The target is a bacterial DUF985 domain-containing protein.

Target sequence: MSAPEPALPDDARRIVDTLGMQPHPEGGWYVETLRDPDPAGGRDRSTAIYYLLATGEHSHWHRVDAVEIWHWHAGSPLDLGVSVDGQSATTLLLGPDLANGQLPQGIVPEGAWQSARSTGQWTLVGCTVAPGFHFEGFELAPPDWSPGQG

Starting minibinder sequence: NKREKAFKFYKKKFKTALKAVKRARKKIKKSHHHHDHDSDERQLKNLIDMFKMFYKQARKYAKNKDDLREILKELIKLL

Every structure and binding outcome described here comes from a prediction model, and none has been measured.

## Trial 1: Position 53

M53, on the binder's second helix, rests against the target's F135 and F138. What does M53→Y do there?

Predicted affinity increases, and the variant becomes the current lead. Y53 keeps both phenylalanine contacts and adds a hydrogen bond to the backbone of target L140, while binder K13 picks up contact with target E26. Tyrosine probably suits this spot because it offers a ring to the aromatic patch and a hydroxyl to the backbone beside it.

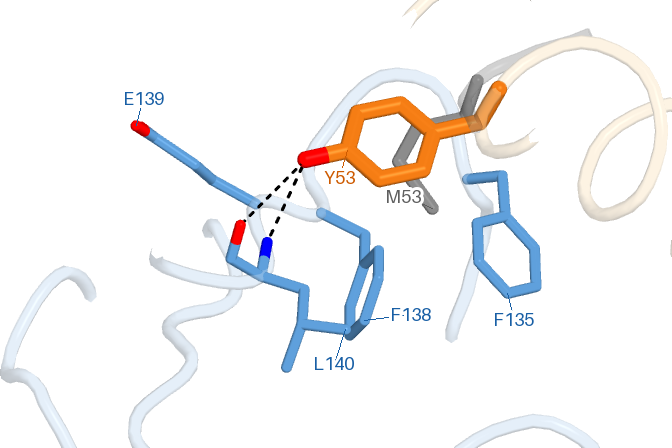
M53→Y near target F135, F138 and L140, with the old side chain in gray, the new one in orange and target residues in blue. Dashes in these pictures mark polar contacts in a single prediction; the text goes by what most predictions agree on, which may be fewer bonds.

## Trial 2: Leucines on helix 2

Binder N46 lies against target F133, and M50 against target P25 and F135. With such nonpolar neighbours, how does N46→L + M50→L fare?

The variant is predicted to bind far worse, and the model cannot place it reliably on the target. Branched leucine may fit poorly where slender methionine sat, but either swap could be responsible.

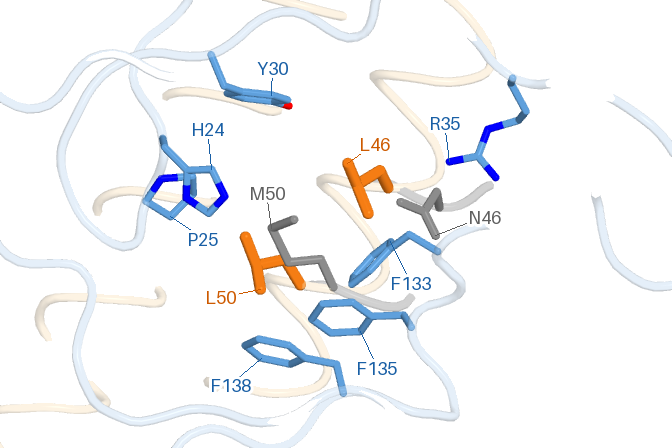
N46→L + M50→L, with target P25, F133 and F135 among the residues drawn.

## Trial 3: Position 13

On the binder's first helix, K13 touches target P25, E26 and L140 and hydrogen-bonds to the E26 backbone. Does K13→R make a difference?

The prediction hardly moves, so lysine stays. R13 leans on P25 and bonds to its backbone instead, giving up E26 and L140. Another long, positive side chain seems to serve about equally well.

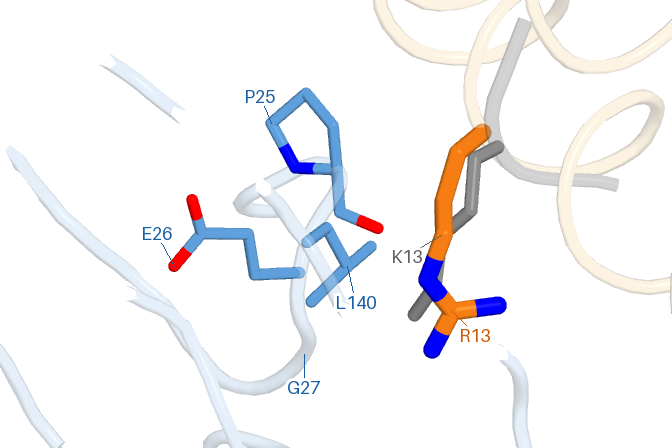
K13→R beside target P25, E26 and L140.

## Trial 4: Along helix 2

Binder K45 grazes target E136, L47 grazes target Y30, and D49 sits close to the like charge of E136. Y53 holds its place against target F135, F138 and L140. What follows from K45→N + L47→M + D49→V + Y53→K?

The modelled interaction gets much weaker. N45 has no lasting contact, although M47, V49 and the unchanged N46 all meet F135, and V49 also touches E136. K53 lies along F135 and E136 and hydrogen-bonds to their backbones and that of F138. These gains may not make up for losing the tyrosine ring and its link to L140, though no swap is isolated.

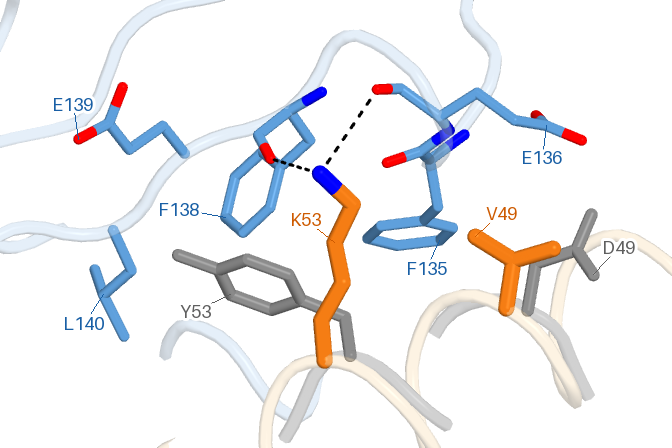
Y53→K and D49→V near target F135, E136, F138 and L140.

## Trial 5: Aromatics at 13 and 49

Binder K13 still reaches target P25, E26 and L140, and D49 still faces the negative charge of target E136. How do the rings of K13→Y + D49→F compare?

The predicted effect is strongly negative, and no dependable binding arrangement emerges. Tyrosine removes a positive charge beside E26, and either ring might crowd its surroundings, but the cause remains open.

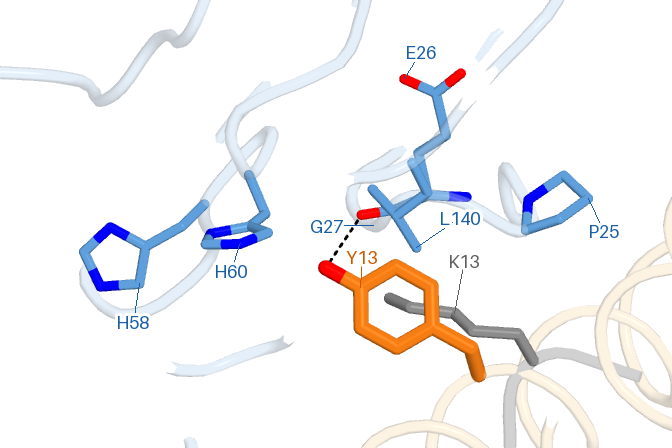
K13→Y with target P25, E26, H60 and L140 nearby.

## Trial 6: Positions 16 and 43

T16, on binder helix 1, touches target P25, while Q43, on helix 2, only brushes target Q22 and Y30. What comes of T16→F + Q43→K?

The pair outperforms the current lead in silico and replaces it. F16 spreads across target P23, H24 and P25, whereas K43 finds no regular partner. Binder F9 loses target H60, and K13 loses its hold on target E26. The broad ring against a proline-rich stretch is the likelier source of the gain, though it is not tested alone.

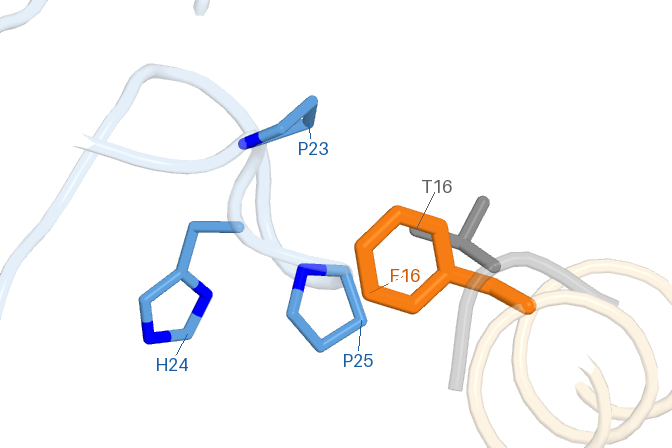
T16→F alongside target P23, H24 and P25.

## Trial 7: The start of helix 1

Binder K5 lies against target P143 and D144, forming a salt bridge with the latter, and F9 rests on target L140 and P143. How does the design respond to K5→L + F9→Q?

Predicted affinity decreases sharply. Both new side chains touch only P143, and binder Y10 loses contact with target P142. Giving up a charge pair and a large nonpolar surface together probably loosens this end of the helix.

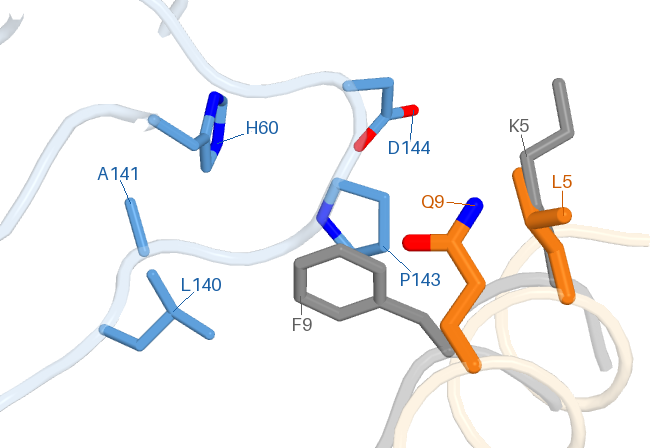
K5→L + F9→Q near target L140, P143 and D144.

## Trial 8: Swaps on both helices

Binder K5 pairs with target D144, and Y10 touches target P142 while hydrogen-bonding to the L140 backbone. R42 lies against target R35, and K43 has no regular partner. Where does K5→R + Y10→F + R42→Q + K43→N leave the design?

It is predicted to bind better, and all four swaps pass into the current lead. R5 keeps the salt bridge, and F10 trades the hydrogen bond for nonpolar contact with L140 while staying on P142. Q42 still touches R35, presumably without the repulsion between arginines. N43 hydrogen-bonds to target Q22, and the unchanged N46 now does so to target E32. Any of these could contribute.

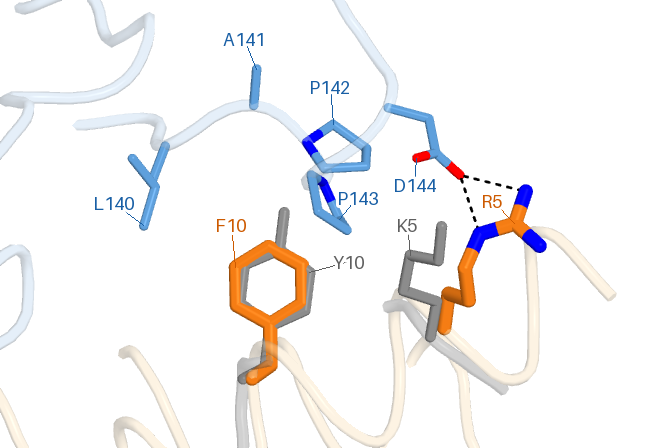
Y10→F and K5→R beside target L140, P142 and D144.

## Trial 9: Moving charges and rings

Binder R5 and K13 now form salt bridges with target D144 and E26, respectively. Q42 touches target R35, and Y53 meets target F135, F138 and L140. What is the effect of R5→F + K13→R + Q42→Y + Y53→R?

The variant underperforms badly in silico, with no trustworthy placement on the target. K13→R was tolerated earlier, so suspicion falls on the others, especially the loss of the charge at 5 and the ring at 53.

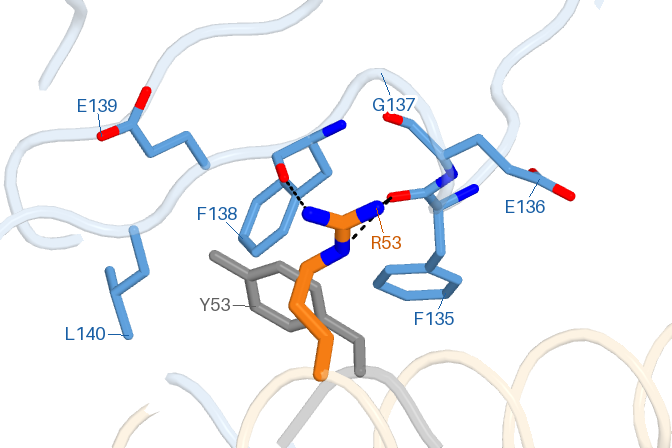
Y53→R near target F135, F138 and L140.

## Trial 10: Position 13 in its new setting

In the current lead, binder K13 touches target P25 and L140, bonds to the P25 backbone and pairs with target E26. What does K13→R alone do here?

Predicted affinity is essentially unchanged, and lysine is retained. R13 lies against P25 and E26 and preserves the salt bridge, but drops the backbone bond and L140. Reach and positive charge seem to matter more than the exact contacts.

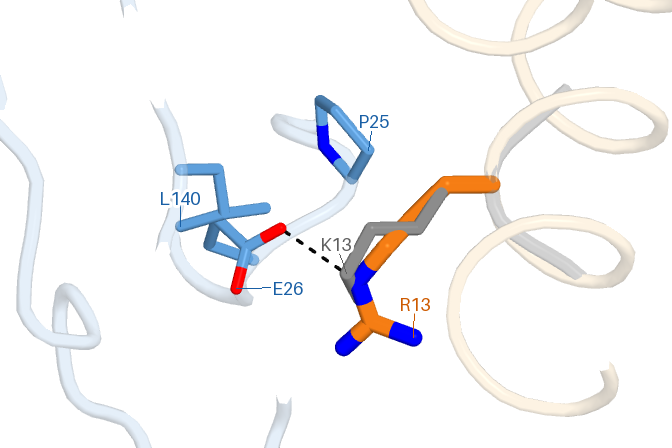
K13→R next to target P25, E26 and L140.

## Trial 11: Positive charges at 43 and 50

Binder N43 hydrogen-bonds to target Q22, and M50 sits against target P25 and F135. How does N43→K + M50→R turn out?

The modelled interaction gets weaker. R50 keeps methionine's neighbours and adds a hydrogen bond to target Y30, but K43 lets go of Q22. That lost bond, or the cost of putting a charge among nonpolar groups, may outweigh the addition.

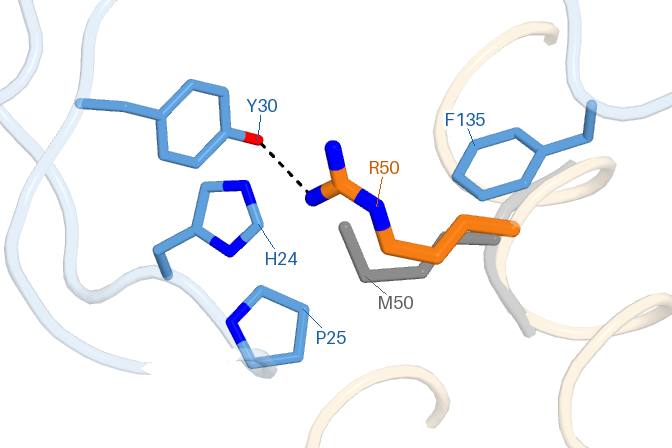
M50→R among target H24, P25, Y30 and F135.

## Trial 12: Polar residues of helix 2

Binder N43 and N46 hydrogen-bond to target Q22 and E32, respectively. D49 touches target F135, and Y61 just reaches target P142. What happens with N43→H + N46→Q + D49→A + Y61→M?

The predicted effect is negative. H43 keeps the Q22 bond and A49 still meets F135, while M61 has no lasting contact. Q46 leaves E32 to touch and hydrogen-bond with target R35. The shorter asparagine may be the better match, although the other swaps blur the comparison.

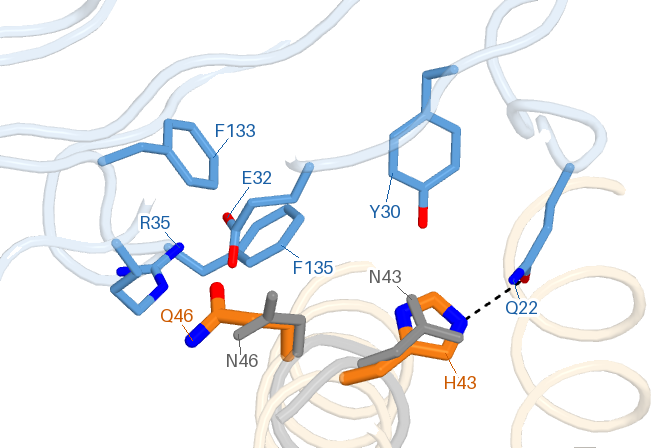
N46→Q and N43→H near target Q22, E32 and R35.

## Trial 13: Position 59

Binder R59, on helix 2, has no consistent contact with the target. Does R59→A matter?

The variant performs about the same in silico and is not kept. A59 also stays clear of the target, so this side chain probably contributes little to the interface.

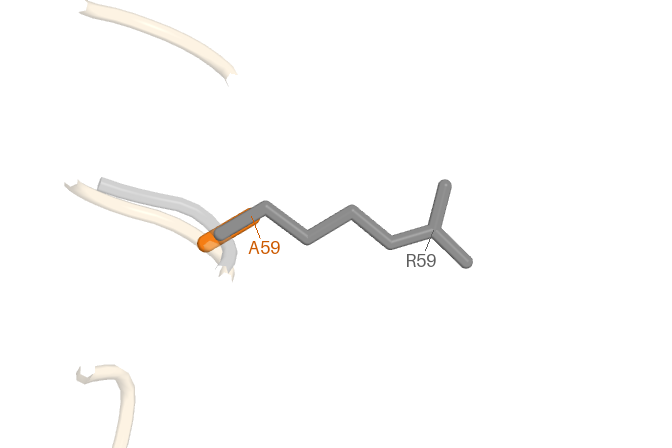
R59→A, with no target residue close enough to draw.

## Trial 14: Across the binding face

Binder F16 covers target P23, H24 and P25, Q42 touches target R35, and N46 bonds to target E32. Y53 joins contact with target F135 and F138 to a bond with the L140 backbone. How does F16→I + Q42→K + N46→V + Y53→F compare?

This combination is predicted to bind worse. I16 reaches only P25, K42 loses R35, and V46 merely skims R35 and F135. F53 touches F135, F138 and L140 but has no hydroxyl to bond with, and binder N43 loses target Q22. The decline could reflect any mix of reduced coverage and missing hydrogen bonds.

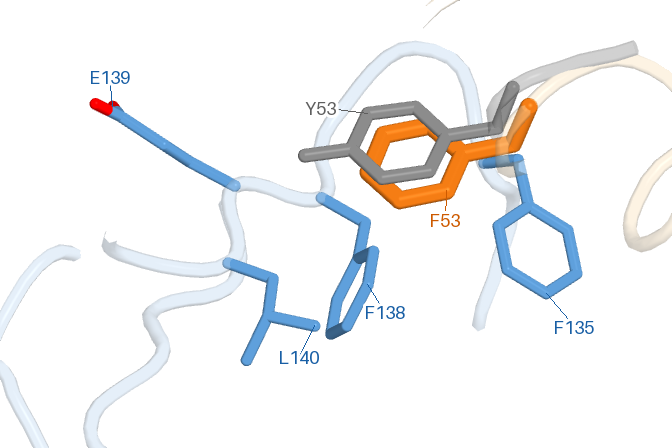
Y53→F beside target F135, F138 and L140.

## Trial 15: Positions 5, 9, 16 and 50

Binder R5 pairs with target D144, and F9 rests on target L140 and P143. F16 spans target P23 to P25, and M50 meets target P25 and F135. What does R5→Q + F9→K + F16→I + M50→L bring?

Predicted affinity decreases steeply, and the binder's position becomes uncertain. Removing a salt-bridging charge and both rings plausibly undermines helix 1. M50→L also appeared in the heavy loss of trial 2, but again has company.

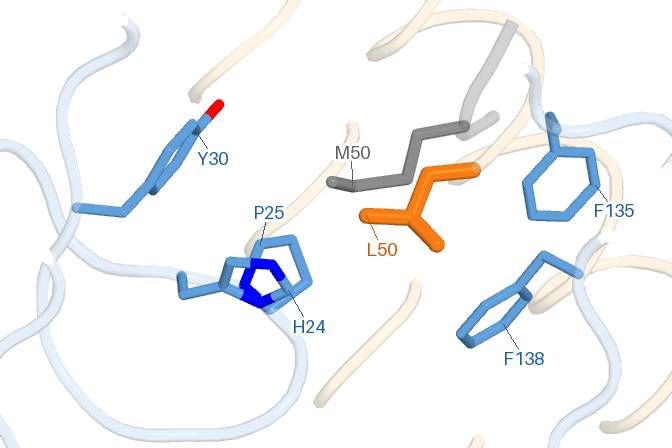
M50→L near target P25, Y30 and F135.

## Trial 16: The binder's loop

H34, in the loop between the binder's helices, makes no regular target contact. What about H34→S?

The predicted effect is neutral, and histidine remains. S34 finds no partner either, consistent with a position away from the interface.

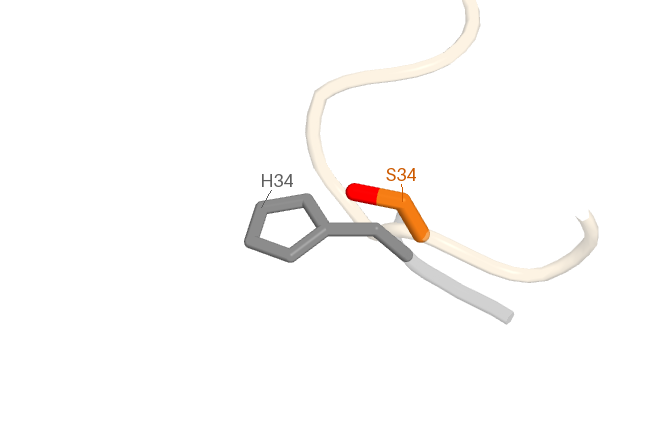
H34→S, with no target residue near enough to be shown.

## Trial 17: Positions 9, 23, 43 and 61

Binder F9 lies on target L140 and P143, while R23 has no regular partner. N43 bonds to target Q22, and Y61 grazes target P142. How does F9→T + R23→M + N43→T + Y61→M fare?

The modelled interaction gets far weaker, and the model settles on no convincing complex. Small threonine probably cannot cover what F9 did. Every variant replacing that ring suffers a large predicted loss, though each carries other swaps.

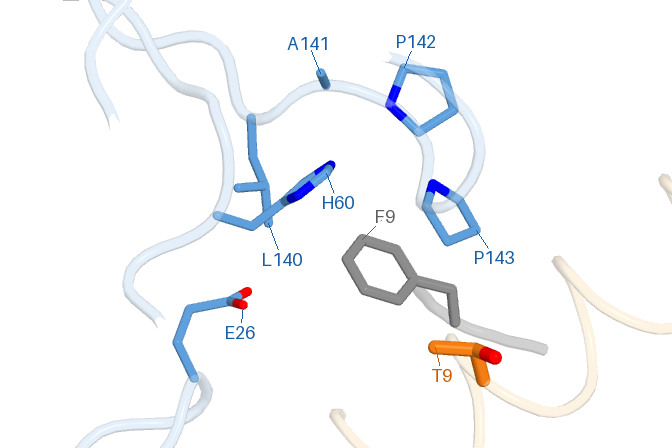
F9→T, with the variant overlaid on the earlier design's pose, near target L140, P142 and P143.

## What the target asks of a binder

The best design comes from trial 8 and is predicted to bind far better than the start, with a confidently modelled interface. Relative to the start, it carries K5→R + Y10→F + T16→F + R42→Q + Q43→N + M53→Y.

Final minibinder sequence: NKRERAFKFFKKKFKFALKAVKRARKKIKKSHHHHDHDSDEQNLKNLIDMFKYFYKQARKYAKNKDDLREILKELIKLL

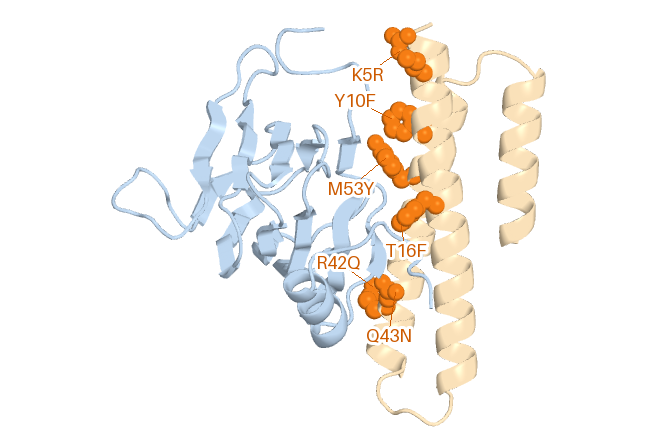
The whole final complex, with the target in pale blue, the binder in pale orange and side chains that differ from the start as orange spheres.

The predictions favor large nonpolar side chains over the target's prolines and hydrophobic residues. Binder F9 and F10 cover target L140, P142 and P143, while F16 covers target P23 to P25. Binder M50 and F54 join target P25 to F135 and L140, respectively. At binder position 53, tyrosine combines aromatic contact with a backbone hydrogen bond, and it is the only swap shown to improve the prediction by itself.

Around this core, the predictions favor positive lysine or arginine at binder positions 5 and 13, facing target D144 and E26. Neutral amides suit positions 42, 43 and 46, facing target R35, Q22 and E32. Binder positions 34 and 59 tolerate the smaller residues tried.

The predictions argue against giving up the rings at binder positions 9, 16 and 53, removing the charges at 5 and 13, or putting leucine or arginine at 50, although all of that evidence comes from combined swaps. They also caution against adding hydrogen bonds at any price, since K53 and R50 make new ones in designs that are predicted to bind worse.